A binder to this site on a Nannocystis ester cyclase has to complement a chemically mixed surface, where aromatic and aliphatic side chains lie among arginines and exposed backbone groups. It must cover the nonpolar parts without leaving buried polar groups short of partners.

Target sequence: MLRFYEEALNAGREEAFTELLAPDVAYFNPATGTARGPEGVLAAIRGLRAAFPDLRYTVEELIAEGDRVAARFTLRGTHRGPFRGRAATGRTVEIGGSTHYRVAGGKLTEVRVFADFLGLLRQIGVEL

Starting minibinder, 92 residues: SERVKKIIKYLEEQLKGEDPLGEADSLFMMFAQNLSDEEFEEFKKGALEILKEKGMSKFYEAIKEYKSGDLSEFQDKLVDAKEEEEAARKAQ

Predicted complex (target, then binder):
Amino acid sequence: MLRFYEEALNAGREEAFTELLAPDVAYFNPATGTARGPEGVLAAIRGLRAAFPDLRYTVEELIAEGDRVAARFTLRGTHRGPFRGRAATGRTVEIGGSTHYRVAGGKLTEVRVFADFLGLLRQIGVEL
Amino acid sequence: SERVKKIIKYLEEQLKGEDPLGEADSLFMMFAQNLSDEEFEEFKKGALEILKEKGMSKFYEAIKEYKSGDLSEFQDKLVDAKEEEEAARKAQ
Repeated sequence: MLRFYEEALNAGREEAFTELLAPDVAYFNPATGTARGPEGVLAAIRGLRAAFPDLRYTVEELIAEGDRVAARFTLRGTHRGPFRGRAATGRTVEIGGSTHYRVAGGKLTEVRVFADFLGLLRQIGVEL
Repeated sequence: SERVKKIIKYLEEQLKGEDPLGEADSLFMMFAQNLSDEEFEEFKKGALEILKEKGMSKFYEAIKEYKSGDLSEFQDKLVDAKEEEEAARKAQ
């Protein structure tokens, strides 16, 4: 399930990822903002990949209990498109974080990303 | 602090762009996650002034109500605030 999530996102197969999403999914990612529904989530993921086309998640640890899953990850990529008002810098980025999911009926109903996003901005040259 | 002053200035600059509502939910989630409680309280003071000046009243209410440790609730309020602000602007 979440192994497929990692593979789909890392391979740039965003449509395959949307098959995992419930119609009422809520998505919260400080890098891209909030979205509701699979179409909004797909748009957010495509926007992020446009800025970092080689974006790759490595799942370091996965914990599940009840209807909750938490995946601790390392995110890597190269800044090759506009991101938060900054044109591509060619810099590589690497940050740690976790994504917290809620599952119902075999589908993701909630996706919340927590990561070192200030660190991400600093790595592409934003002075914060 | 100097760091928080830079962050407030960054917020103000980002909200001057073409999509201030889309930038707001991202940036507030980012700062709530990545600033200490003390830094966020300092940031909040400057952020509330900016939101008032820009007439972003739903975001103003969400930020004013934020309590440390309630990130999921805050995120839910931010997506609601964005949708309400978008609806209000379309009605004009």

All structures and binding changes were computational predictions, and none was confirmed by measurement. Each variant was made from, and compared with, the best binder so far, termed the parent sequence.

## Variant 1

With lysine in place of Arg3, arginine in place of Gln14 and phenylalanine in place of Val79, the design ended up a stronger predicted binder. On helix 5, Phe79 kept valine's contacts with target Phe28, Thr34 and Arg36 and added Ala26 and Ala35. On helix 1, Arg14 settled against target Arg84 and Gly85, while Lys3 remained near the like-charged target Arg122. The added packing may have helped, and all three edits were carried forward.

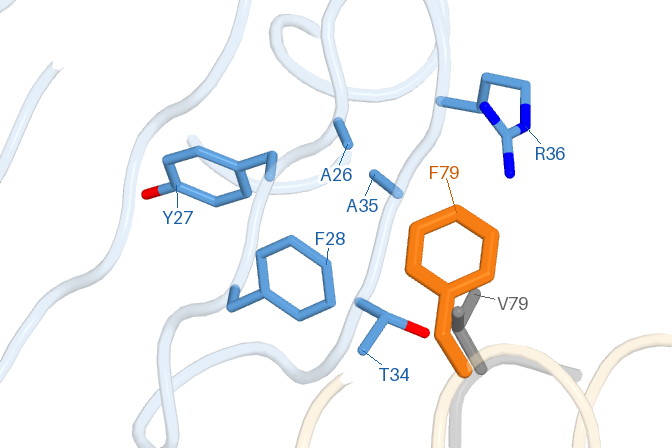
Phenylalanine (orange) in place of Val79 (gray), with target residues including Phe28, Ala35 and Arg36 in blue. The close-ups each come from a single predicted structure, whose polar contacts are dashed; the text counts only contacts that most of the models share.

## Variant 2

The variant with tryptophan in place of Lys3 and leucine in place of Phe79 was modelled as an improved binder. Trp3 packed against target Leu118 and Leu128, plausibly exchanging charge repulsion for hydrophobic contact. Leu79 retained all of phenylalanine's target partners except Ala26. Both edits were kept.

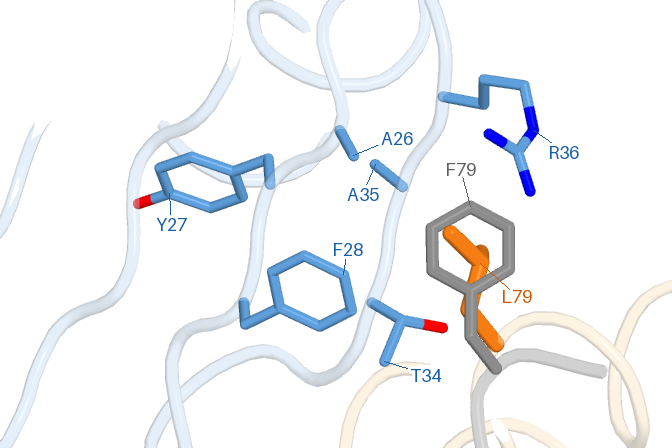
Leucine in place of Phe79, beside target Ala26, Phe28 and Ala35.

## Variant 3

Isoleucine in place of Glu23, alanine in place of Asp25 and proline in place of Leu71 were predicted to leave a poorer binder. Helix 2 lost the Glu23 salt bridge to target Arg84 and the Asp25 hydrogen bonds to target Thr34. Pro71 still met target Phe114, making those polar losses the likelier cause. The parent sequence was retained.

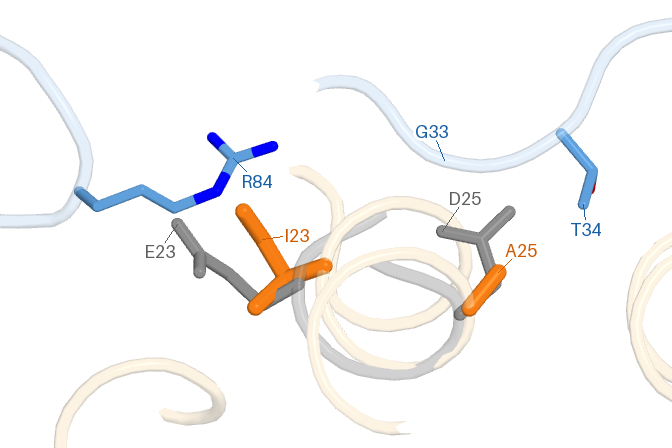
Alanine in place of Asp25 and isoleucine in place of Glu23, with target Thr34 and Arg84.

## Variant 4

For predicted binding, asparagine in place of Glu23, serine in place of Asp25 and arginine in place of Gln33 were together detrimental. Asn23 hydrogen-bonded to target Arg84 without balancing its charge, and Ser25 bonded only to the backbone of target Thr34. Arg33 lost glutamine's bond to the backbone of target Ala115. Polarity alone was apparently insufficient, and the edits were dropped.

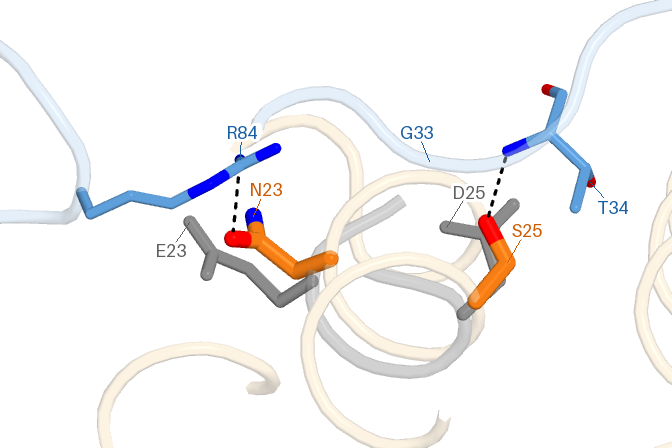
Serine in place of Asp25 and asparagine in place of Glu23, with target Thr34 and Arg84.

## Variant 5

When the binder took on asparagine in place of Asp25, tryptophan in place of Asp76 and aspartate in place of Glu83, the computed result was a large loss of binding. Position 25 no longer hydrogen-bonded to target Thr34, and position 76 traded its salt bridge with target Arg112 for packing against Ala26 and Phe28. These losses probably mattered more than the shortening at position 83, which still paired with target Arg36. No edit was kept.

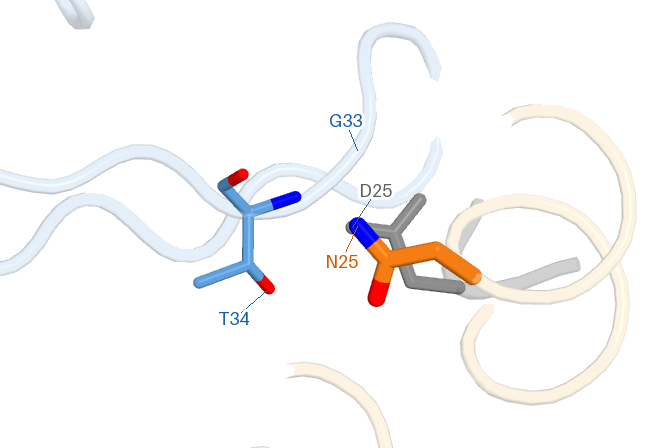
Asparagine in place of Asp25, beside target Gly33 and Thr34.

## Variant 6

The binding prediction for valine in place of Ile7, lysine in place of Gln75 and threonine in place of Lys82 was a large loss. Gln75 had hydrogen-bonded to target Arg112 and contacted Phe114; lysine did neither and may have repelled the arginine. Thr82 lost lysine's bond to the backbone of target Thr34, while position 7 stayed peripheral. The parent sequence stood.

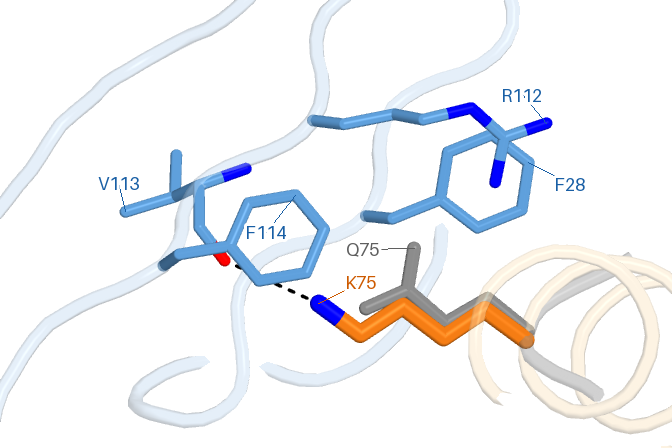
Lysine in place of Gln75, with target Phe28, Arg112 and Phe114.

## Variant 7

With asparagine in place of Gly22, isoleucine in place of Ser72 and lysine in place of Glu84, the design emerged as a stronger predicted binder. Where glycine had offered no side chain, Asn22 hydrogen-bonded to target Arg84 and the Thr32 backbone. Ile72 gained contact with target Phe114 but lost a backbone bond to Arg112. Either could have contributed, whereas binder position 84 had no persistent target contact before or after. All three edits were carried forward.

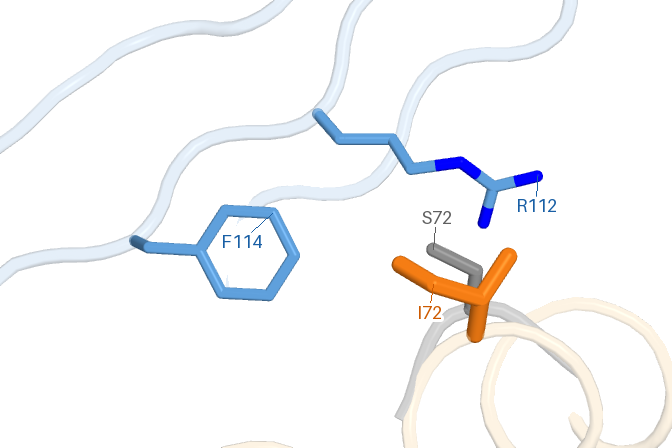
Isoleucine in place of Ser72, beside target Arg112 and Phe114.

## Variant 8

The variant with glutamate in place of Asn22, phenylalanine in place of Glu23 and glycine in place of Asp76 was modelled as a severely compromised binder. The Asn22 hydrogen bonds disappeared, as did the salt bridges to target Arg84 and Arg112. Phe23 still lay against target Arg84, apparently an inadequate substitute. The edits were discarded.

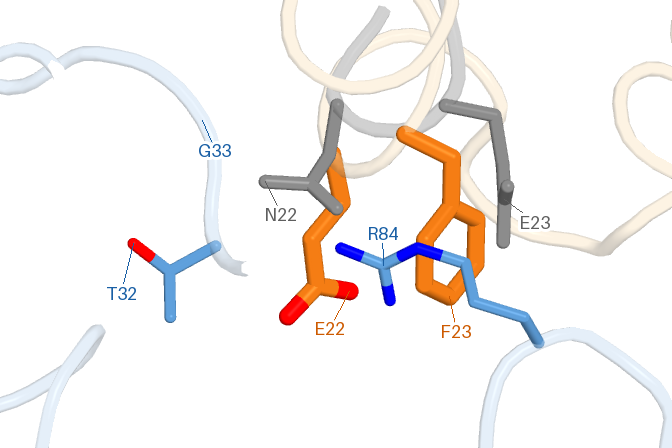
Glutamate in place of Asn22 and phenylalanine in place of Glu23, with target Thr32 and Arg84.

## Variant 9

Methionine in place of Arg14, serine in place of Leu71 and tyrosine in place of Leu79 were predicted to leave a much poorer binder. Met14 preserved contact with target Arg84, but Ser71 scarcely reached target Phe114. Tyr79 exchanged target Ala35 for Ala26, and binder Met29 lost target Phe28 and Asn29. Disrupted packing was a plausible explanation, and nothing was carried forward.

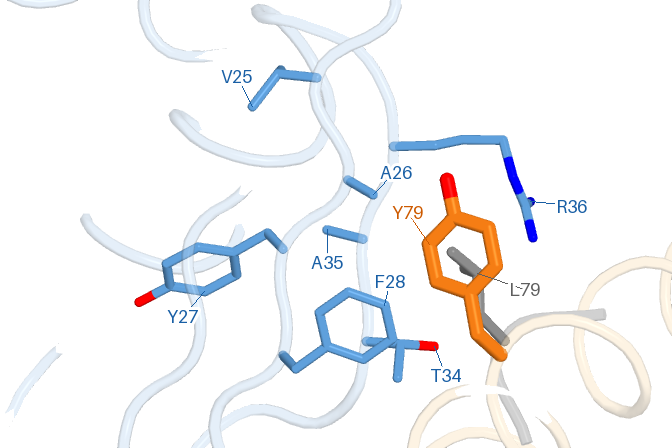
Tyrosine in place of Leu79, with target Ala26, Phe28 and Ala35.

## Variant 10

For predicted binding, arginine in place of Lys6 and valine in place of Ile72 were roughly neutral. Position 6 still only grazed target Glu127 and Leu128. Val72 kept target Arg112 but lost Phe114, suggesting that this contact was dispensable. The parent sequence was retained.

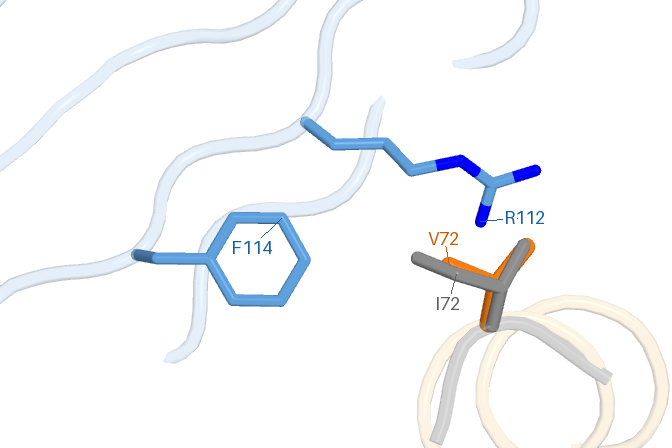
Valine in place of Ile72, beside target Arg112 and Phe114.

## Variant 11

When the binder took on serine in place of Ile72, glutamate in place of Asp76 and tyrosine in place of Lys82, computed binding was essentially unchanged. Glu76 preserved the salt bridge to target Arg112 and reached Phe28, though it approached the like-charged target Glu110. Ser72 gave up isoleucine's packing and Tyr82 the bond to target Thr34, losses that were apparently minor or offset. The edits were not adopted.

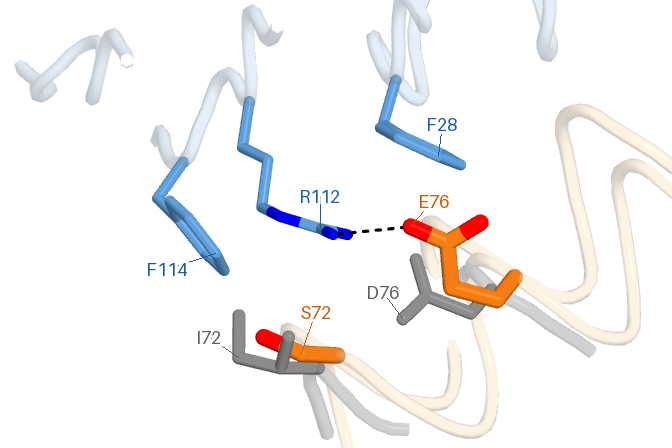
Glutamate in place of Asp76 and serine in place of Ile72, with target Phe28, Arg112 and Phe114.

## Variant 12

The binding prediction for glutamate in place of Trp3, tryptophan in place of Ile7 and histidine in place of Leu79 was a large loss. Glu3 gained a salt bridge to target Arg122, and Trp7 covered target Leu118, Leu121, Val126 and Leu128. However, the more polar His79, while bonding to target Thr34, lost Phe28 and Ala35, and binder Met29 also left target Phe28. These losses may have outweighed the gains, and the parent sequence stood.

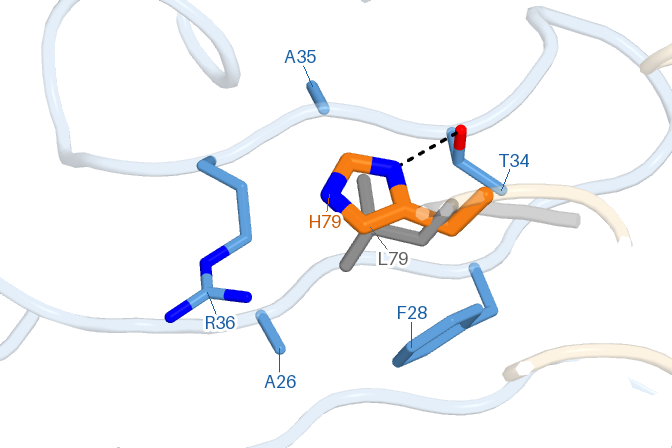
Histidine in place of Leu79, with target Phe28, Thr34 and Ala35.

## Variant 13

With leucine in place of Glu23 and arginine in place of Lys82, the design ended up a weaker predicted binder. Arg82 preserved the bond to the backbone of target Thr34. Leu23 rested against target Arg84 without a salt bridge, which pointed to the missing charge as the cause. Neither edit was kept.

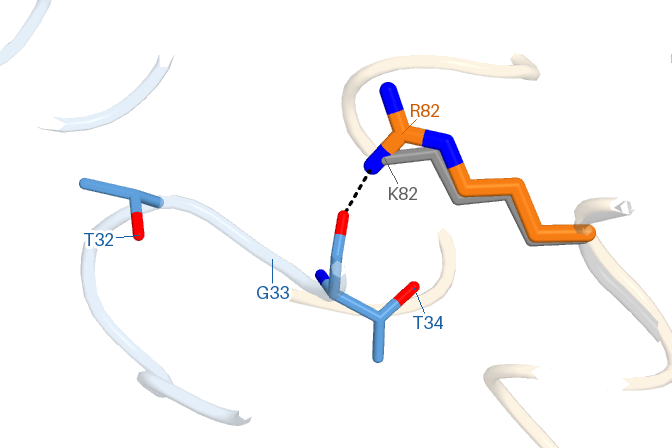
Arginine in place of Lys82, beside target Thr32, Gly33 and Thr34.

## Variant 14

The variant with serine in place of Arg14, arginine in place of Gln33 and phenylalanine in place of Glu83 was modelled as a compromised binder. Ser14 no longer reached target Arg84, which also lost its hydrogen bonds with binder Tyr10 and Asn22. Phe83 forfeited the salt bridge to target Arg36. Closer contact between Arg33 and target Phe114 apparently did not compensate, and the edits were dropped.

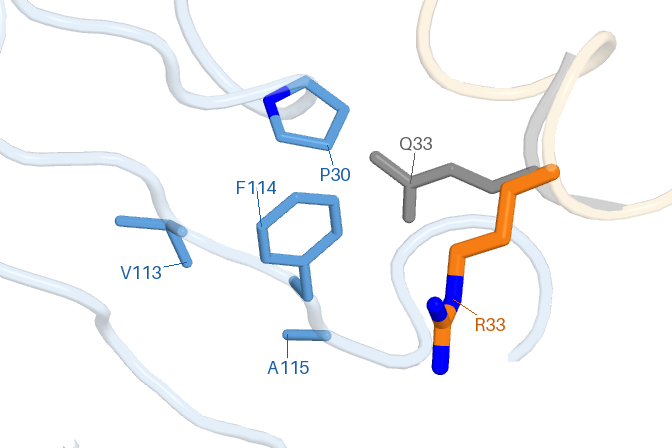
Arginine in place of Gln33, with target Pro30, Phe114 and Ala115.

## Variant 15

Phenylalanine in place of Tyr10, valine in place of Leu71 and glycine in place of Leu79 were predicted to leave a much poorer binder. Phe10 kept its hydrophobic contacts but, lacking a hydroxyl, lost the bond to the backbone of target Arg84. Val71 still met target Phe114. Gly79 surrendered nearly all of leucine's packing and may have destabilized helix 5. The parent sequence was retained.

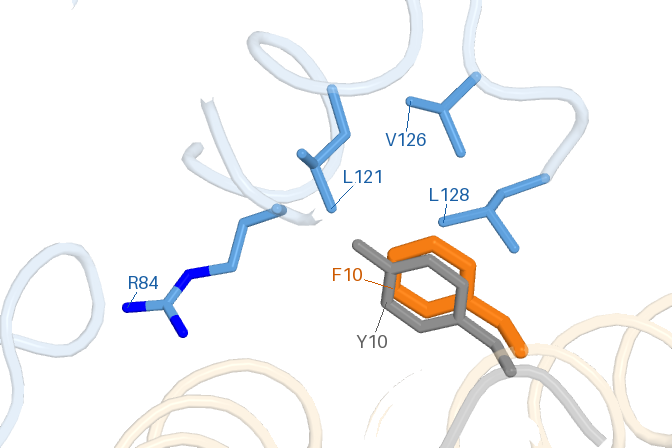
Phenylalanine in place of Tyr10, with target Arg84, Leu121, Val126 and Leu128.

## Variant 16

For predicted binding, methionine in place of Trp3 and phenylalanine in place of Ile72 were about neutral. Met3 lost tryptophan's contact with target Leu118, while Phe72 added target His100 and a backbone bond to Arg112. The effects may have cancelled or both been small. Neither edit was adopted.

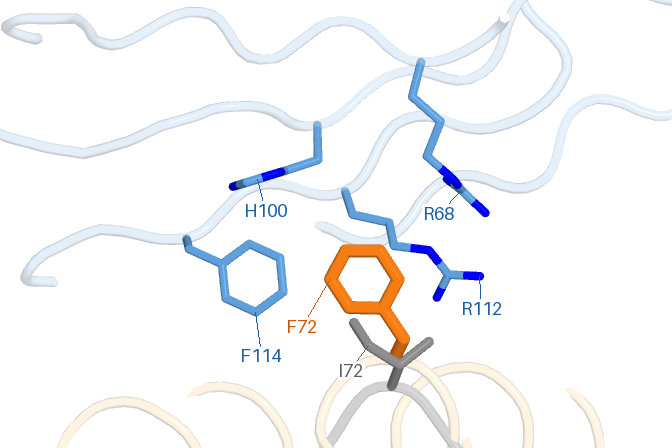
Phenylalanine in place of Ile72, with target His100, Arg112 and Phe114.

## Final design and target preferences

Variant 7 was the best design, with a confidently modelled interface and far better predicted binding than the start. It carried the new residues Trp3, Arg14, Asn22, Ile72, Leu79 and Lys84.

Final sequence: SEWVKKIIKYLEERLKGEDPLNEADSLFMMFAQNLSDEEFEEFKKGALEILKEKGMSKFYEAIKEYKSGDLIEFQDKLLDAKEKEEAARKAQ

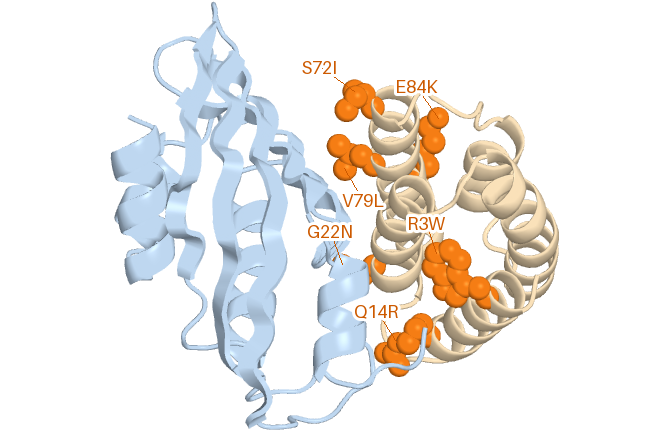
The final complex, with the target pale blue, the binder pale orange and side chains that differ from the start as orange spheres.

Because edits always came in groups, preferences at single positions remained inferences. The predictions favored hydrophobic packing by binder Met29 and Leu79 around target Phe28, by binder Leu71 on target Phe114, and by binder Trp3, Tyr10 and Met30 around target Leu118 and Leu121. At position 79, leucine and phenylalanine, which both reached target Ala35, accompanied gains, whereas tyrosine, histidine and glycine accompanied large losses.

They also favored carboxylates at binder positions 23, 76 and 83, paired with target Arg84, Arg112 and Arg36, respectively. Hydrogen bonds completed the interface, linking binder Asp25 to target Thr34, binder Asn22 to target Thr32 and Arg84, and binder Gln75 to target Arg112. Binder position 72 tolerated both small and large side chains, and position 82 tolerated tyrosine in one combination. Overall, the predictions argued against removing the interface carboxylates, placing a positive charge at position 75, or thinning the packing around target Phe28, even when contacts were gained elsewhere.